Our target is a universal stress protein from Enterobacterales. The site we are looking at is an exposed strand edge, flanked by helices and loops that offer both hydrophobic and charged side chains.

Here is the target sequence: MSYRRVLVAVAQAPDSIKLVEKAIAIVRPYQGEITLLTLCNEADLCSSFAGSMLGSLRELIHEEANLFLEQLRSQADYPISRTIICNGELADGVIYACNESPVDLVICGNHCEGFLKRILNSATHIIDKTHTDVLIVPL

And here is the starting minibinder, 70 residues long: SRVRMSLVEIRGRVYLKVIEKKDDRETIHLPYLGKEGVDREKARFLELDDSLYAIVEINGEERVFRYRLN

Modelled complex:
């Protein structure tokens, strides 16, 4: 089996391009597809608008995460077809992506201390729900 | 560009899915709404003027989320 559809879960960090470069090396021989996913650690919509009947989604959809992913896309020497920004659990974002389109491989890095623990906890849930290979890359 | 909204539930957690398609690229935002308190069956989505609205009952209270298209 070839890895033709790869998801890369990245922290908002300068060395995340190294994970993207590894994904490119994997999919390029097959002209495969790359999805980027990142977390936004902000409070949920209900907490952000407690006591309000109307909330503006643009103020809560963090443009910082969009700009970070666009910067990664511009550094990548390969097209990125899909980006995902999740304000909840990392595993849920990955499971969502796998449900919408088959994913052959999930690539995660250990960019900083708390992120590795989150990745390890998420990998169990991802494997259980999607039966997708998970690659953890030391950075 | 085209924007669509819906609700999605993953492992008992409900997210407000916002998909933006531009050219050949797709960007998805998954803001978290809650768990059992989110009434997905009563959720409504409408486009009015320059905005999309999501109307969602959460813990018995109706909440409205606006996404400006421009």
């Amino acid at each position: 089996m070839s890895y033709r559809r790869v998801l890369v879960a990245v922290a908002q960090a300068p060395d995340s391009i190294k994970l993207v470069e590894k994904a490119i090396a994997i999919v390029r021989p097959y002209q495969g597809e790359i999805t980027l996913l990142t977390l936004c650690n902000e409070a949920d919509l209900c907490s952000s608008f407690a006591g309000s009947m109307l909330g503006s989604l643009r103020e809560l959809i963090h443009e910082e995460a969009n700009l970070f992913l666009e910067q990664l896309r511009s550094q990548a020497d390969y097209p990125i077809s899909r980006t995902i920004i999740c304000n909840g659990e990392l595993a849920d974002g990955v499971i969502y992506a796998c449900n919408e389109s088959p994913v052959d491989l999930v690539i995660c890095g250990n960019h900083c201390e708390g992120f590795l623990k989150r990745i390890l906890n998420s990998a169990t849930h991802i494997i259980d729900k999607t039966h997708t290979d998970v690659l953890i890359v030391p950075l | 560009s085209r924007v669509r909204m819906s609700l999605v539930e993953i492992r008992g957690r409900v997210y407000l899915k916002v998909i933006e398609k531009k050219d050949d690229r797709e960007t998805i935002h998954l803001p978290y709404l809650g768990k059992e308190g989110v009434d997905r069956e009563k959720a409504r989505f409408l486009e009015l003027d320059d905005s999309l609205y999501a109307i969602v009952e959460i813990n018995g209270e109706e909440r409205v989320f606006r996404y400006r298209l421009n």

Nothing here has been measured: the structures and the effects on binding are all predictions.

At the start, the binder's third strand pairs with the target backbone from S81 to N87. Its first two strands lie against target D92 and Y96, while its sixth runs along target residues 52 to 58. Each round edits the best design so far, which we call the reference.

We begin with L16->F, R25->Y and Y32->K. Binder L16 rests on target L45 and L57, R25 forms a salt bridge with target E70, and Y32 touches target D44 and the backbone of L45. Together the edits are predicted to weaken binding. The binder shifts, F16 finds no lasting partner, Y25 hydrogen-bonds to target E70, and the K32 backbone pairs with target N87. Lost packing and the lost salt bridge may both contribute.

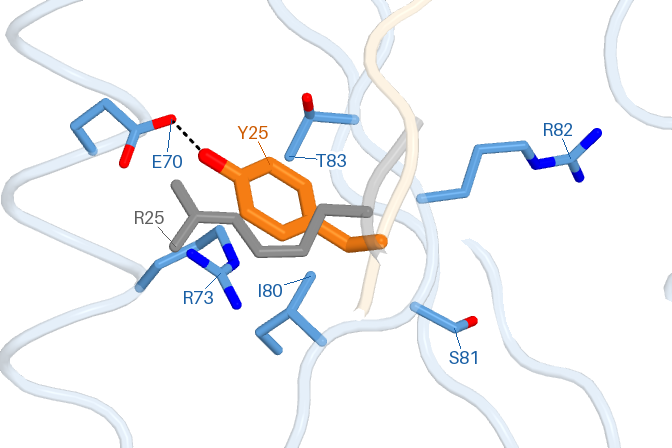
R25->Y near target E70 and R73, with the old side chain in gray, the new one in orange and target residues in blue. Only one of the repeated predictions is pictured each time, with dashes for its possible hydrogen bonds; the text follows the consensus of the predictions, so the two can differ.

Round two tries R11->A and Y15->W. Binder R11 pairs its charge with target D92 and reaches I95, H125 and K129, while binder Y15 hydrogen-bonds to target D92 and the E89 backbone. This combination is predicted to be strongly deleterious. The pose moves, A11 makes no stable contact, and W15 merely leans on target D92. Stripping polar partners from that carboxylate is a plausible cause, though we cannot separate the edits.

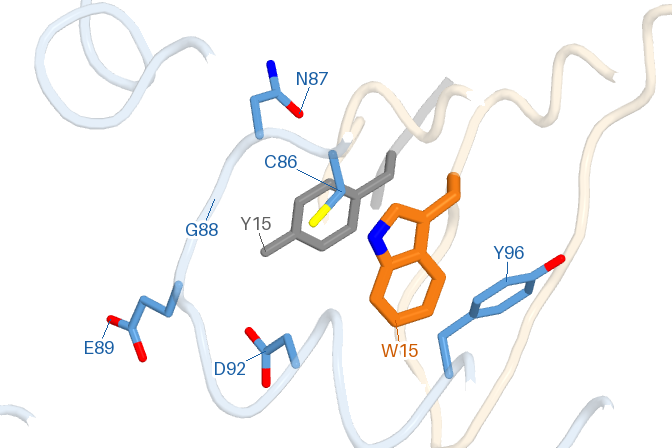
Y15->W beside target G88, E89 and D92.

Next come K17->I and Y32->R. Binder K17 lies against target Y96, and Y32 sits by target D44 and L45. The pair is predicted to weaken binding greatly. The variant cannot be placed reliably on the target, so we have no contacts to explain why.

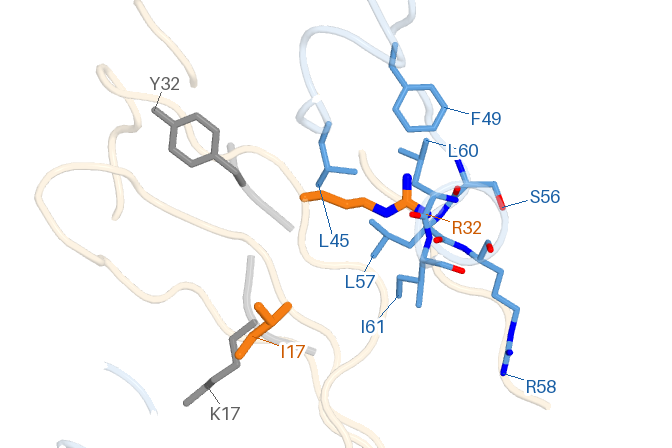
Y32->R and K17->I overlaid on the reference pose, with target L45, F49 and L57.

Round four combines Y15->R and Y32->H, replacing the binder tyrosines that contact target D92 and D44, respectively. The effect is predicted to be severely deleterious. Arginine might look like a natural partner for aspartate, but no trustworthy arrangement emerges, and we cannot tell which edit does the damage.

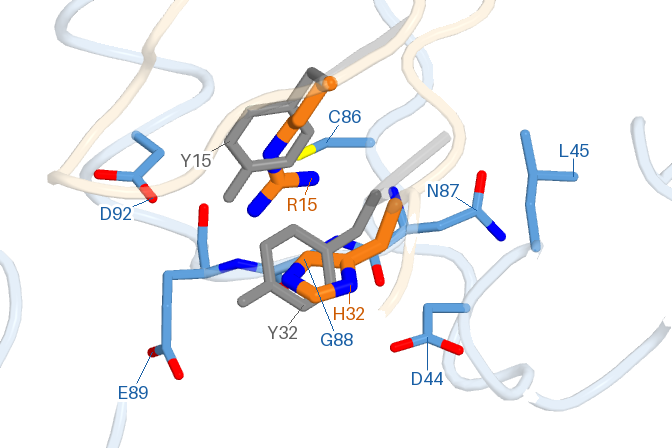
Y15->R and Y32->H superimposed on the reference pose, with target D44, L45, E89 and D92.

Now we move to the binder's tail, with R68->Q and L69->P. R68 makes a backbone hydrogen bond to target R58, which L69 only grazes. The change is predicted to be neutral, so the starting design remains the reference. Q68 keeps the bond and P69 stays peripheral, as we might expect where the contact runs through the backbone.

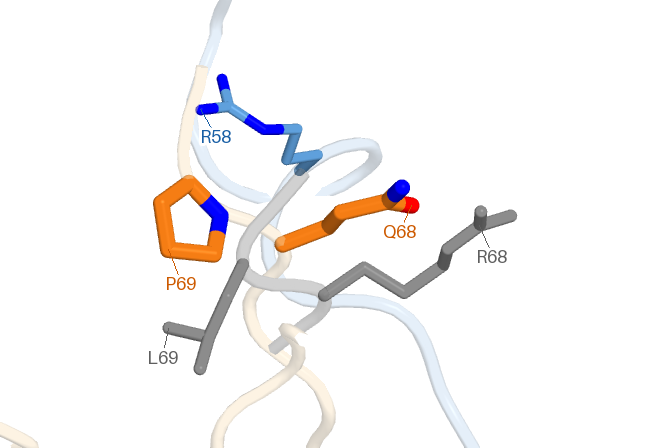
R68->Q and L69->P next to target R58.

Round six brings R11->N, K17->E and I28->T. Binder R11 has its salt bridge to target D92, K17 rests on target Y96, and I28, in the paired strand, touches target R82, I84 and Y96. This set is predicted to strengthen binding, and all three edits enter the reference.

N11 now hydrogen-bonds to target D92, and E17 to target Y96, despite the like charge of target E100 nearby. T28 preserves the strand pairing and the packing on target I84 and Y96; like isoleucine, threonine is beta-branched and suits a strand. The new hydrogen bonds may help, but no single edit can claim the gain.

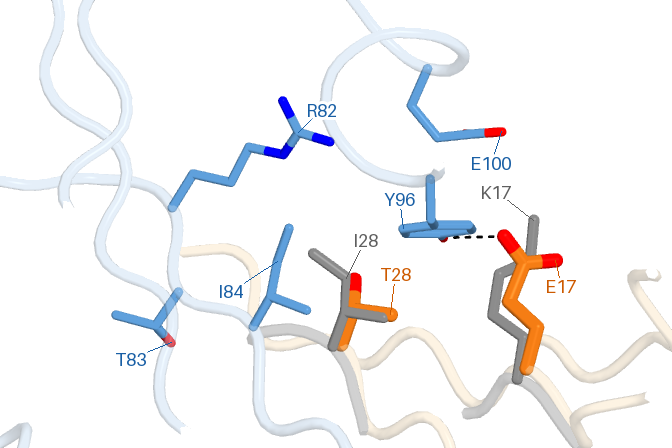
I28->T and K17->E among target I84, Y96 and E100.

In round seven we have H29->Q and E36->D. Binder H29 sits against target I61 and I85, whereas E36 is in a loop with no regular target contact. Binding is predicted to stay about the same, and neither edit is kept. Q29 hydrogen-bonds to target H62, and D36 remains unengaged. The binder also shifts, so gains and losses elsewhere may cancel.

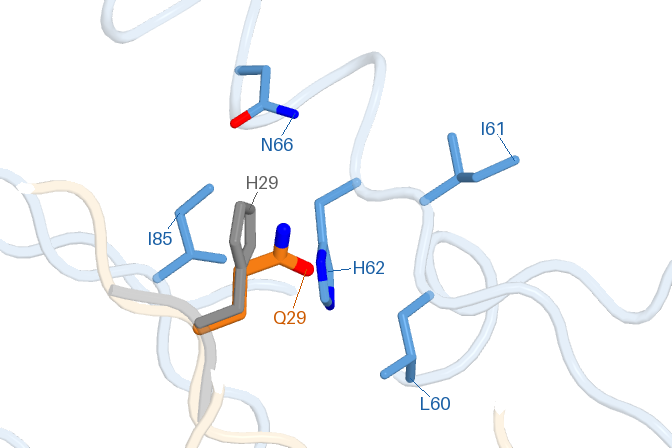
H29->Q with target I61, H62 and I85.

Round eight pairs E17->K with L33->E. Binder E17 hydrogen-bonds to target Y96, and L33 touches target L45. These edits are predicted to weaken binding sharply. K17 retains only its packing, E33 just brushes target N87, and in the shifted pose binder Y15 loses its bond to target E89. Putting a charge in place of a hydrophobic contact could be costly, although that edit is not tested alone.

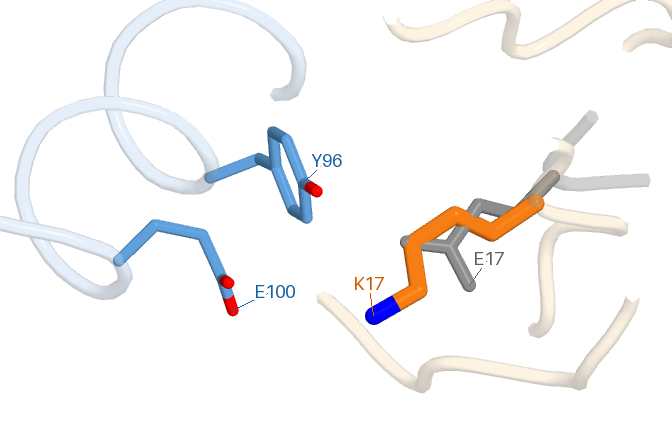
E17->K near target Y96 and E100.

Then we try H29->Y and L52->M. Binder H29, remember, contacts target I61 and I85; binder L52 has no persistent partner on the target. The result is predicted to be beneficial, and both edits are carried forward. Y29 keeps those neighbors and also reaches target N66, while M52 stays out of contact. The larger ring probably fills this surface better, though an indirect contribution from M52 remains possible.

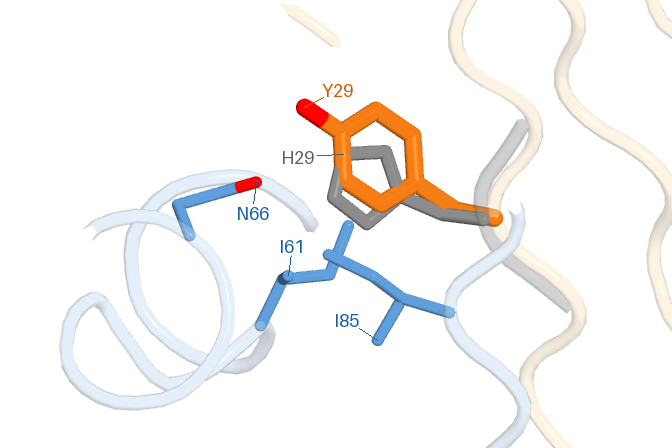
H29->Y beside target I61, N66 and I85.

Round ten is a single edit, E17->A, removing the binder carboxylate that bonds to target Y96 and lies near target E100. It is predicted to be neutral, and E17 stays. A17 still touches target Y96, now joined by binder V8. Perhaps relief from charge repulsion offsets the lost hydrogen bond; either way, that bond seems dispensable.

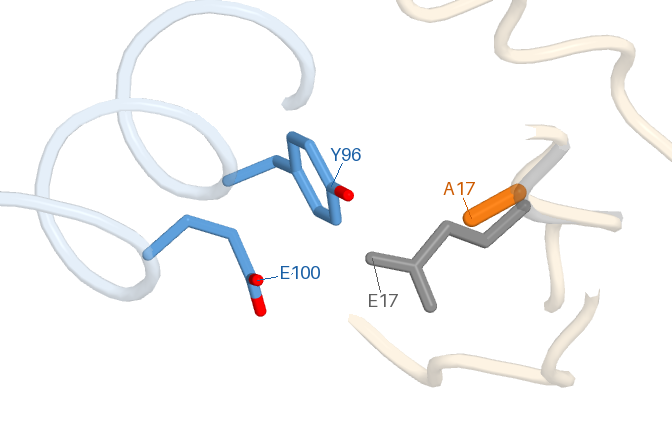
E17->A with target Y96 and E100.

We return to the tail for R68->A, where the binder backbone bonds to target R58. Binding is predicted to be essentially unchanged, and the reference stands. A68 makes the same bond, as glutamine did, suggesting that the arginine side chain adds little.

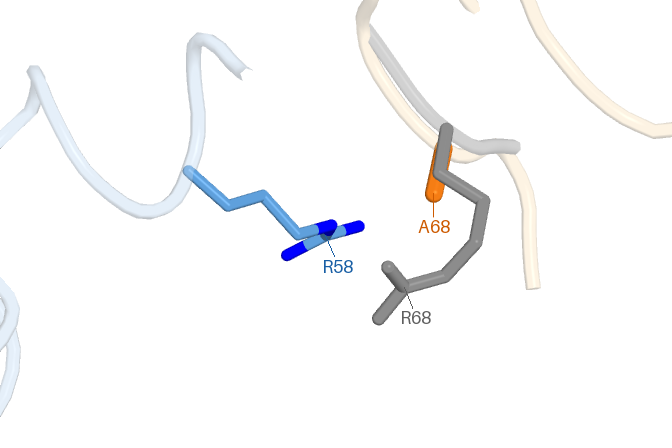
R68->A alongside target R58.

Round twelve introduces E17->F, E26->K and F65->I. Binder E17 contacts target Y96, E26 joins the strand pairing and forms a salt bridge with target R82, and F65 nestles against target F49 and L57. The trio is predicted to be highly deleterious. A lysine facing target R82 could be repelled, but without a dependable pose that is only conjecture.

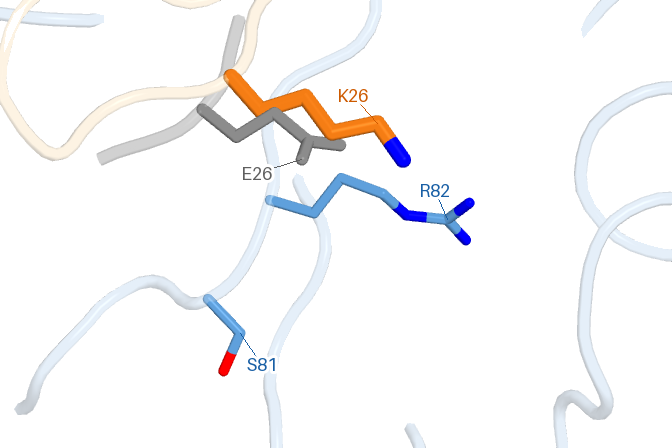
E26->K near target S81 and R82.

For round thirteen, the edits are T28->Y, V64->Q and R68->I. Binder T28 touches target I84 and Y96, V64 pairs with the backbone of target M53 and G55, and R68 bonds to target R58. This variant is predicted to weaken binding. Y28 keeps the strand pairing and adds a hydrogen bond to target E100, but Q64 scarcely reaches target M53, and I68 trades its bond for contact with target S56. The sixth strand's losses may outweigh whatever the tyrosine offers.

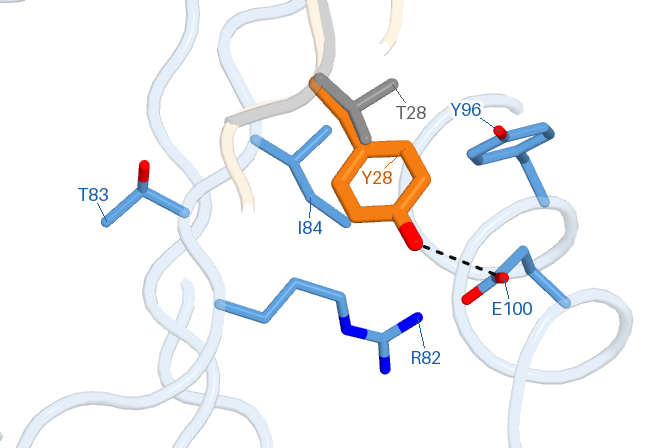
T28->Y among target R82, I84, Y96 and E100.

Next is L16->I, at a binder position that currently touches target L57. The edit is predicted to be neutral and is not retained. I16 reaches both L45 and L57 on the target, so a similar hydrophobic side chain appears to do a similar job.

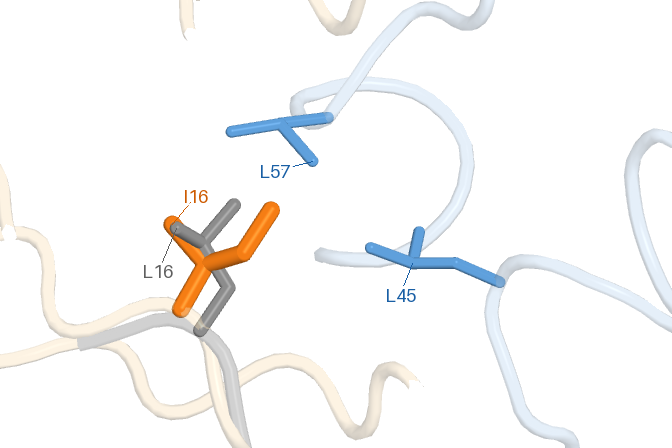
L16->I beside target L45 and L57.

Round fifteen tries T28->H alone, again replacing the threonine that lies on target I84 and Y96. It is predicted to make little difference, so T28 remains. H28 holds the backbone pairing, reaches target R82 and E100, and hydrogen-bonds to target Y96. Those added contacts do not explain the flat result.

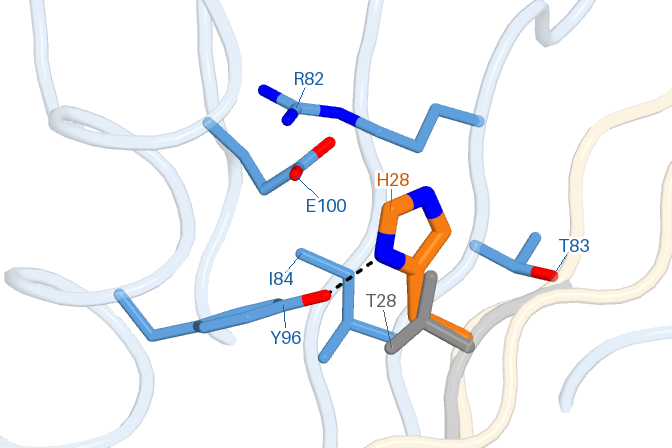
T28->H with target R82, I84, Y96 and E100.

In round sixteen we make P31->D. Binder P31 has only glancing contact with target L45, L57 and N87. This edit is predicted to strengthen binding, and it joins the reference. D31 forms a salt bridge with target R58 and a hydrogen bond with target H62. Here the gain belongs to one edit, probably because a carboxylate complements these side chains in a way proline cannot.

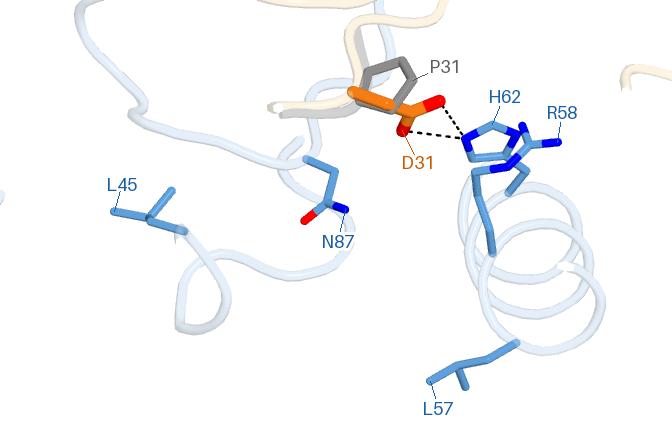
P31->D near target R58, H62 and N87.

Round seventeen combines R13->S and Y32->M. Binder R13 touches target E89 and pairs its charge with D92; binder Y32 by now rests on target C46 and bonds to the N87 backbone. The pair is predicted to be neutral, leaving the reference as it is. S13 hardly reaches target D92, while M32 keeps the backbone bond and touches target G88. The salt bridge may be expendable, or new contacts, such as binder D31 with target N87, may compensate.

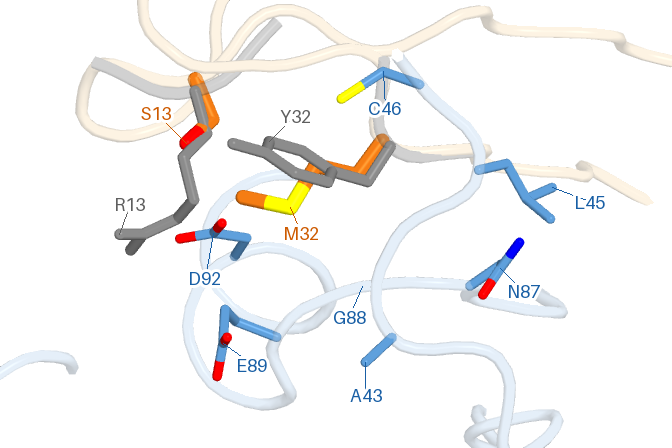
Y32->M and R13->S with target C46, N87, G88 and D92.

The best design overall is therefore the one from round sixteen, carrying R11->N, K17->E, I28->T, H29->Y, P31->D and L52->M. It is predicted to bind far better than the start, and its interface is modelled with confidence.

Here is its sequence: SRVRMSLVEINGRVYLEVIEKKDDRETTYLDYLGKEGVDREKARFLELDDSMYAIVEINGEERVFRYRLN

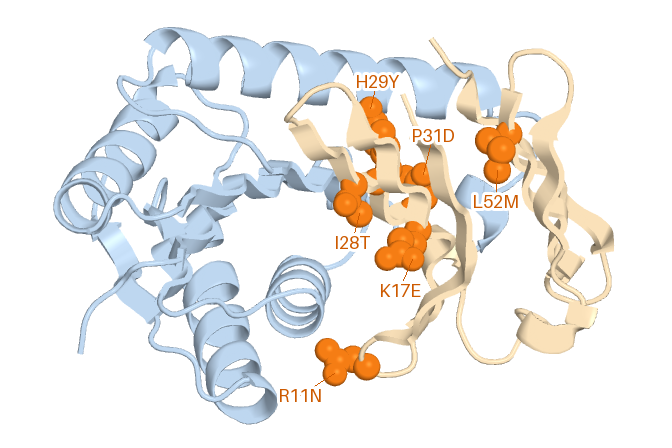
The final complex, with the target in pale blue, the binder in pale orange and side chains that differ from the start as orange spheres.

So what does this target want from a binder? The predictions favor a strand, binder residues 26 to 32, paired with the target backbone from S81 to N87. Along it, the clearest preference is for aspartate at 31, facing target R58 and H62. Tyrosine at 29, against target H62, N66 and I85, is likely helpful too. Position 28 accepts threonine or histidine, and L30 supplies hydrophobic contact with target C86 and Y96. Binder R25 and E26 meet opposite charges at target E70 and R82, though neither is tested alone.

Beside that strand, the predictions favor hydrogen-bond donors around target D92, supplied here by binder Y15 and N11, with hydrophobic I10 alongside. There is more freedom at binder position 16, which takes leucine or isoleucine, at 17, which takes glutamate or alanine, and at 68, where the backbone makes the contact.

What to avoid is less certain, because every predicted loss involves several edits. Be wary of removing the polar partners of target D92 together, placing a positive charge opposite target R82, or disturbing the hydrophobic binder residues at 33, 64 and 65. Above all, the predictions favor keeping the strand pairing and matching its side chains to their neighbors on the target.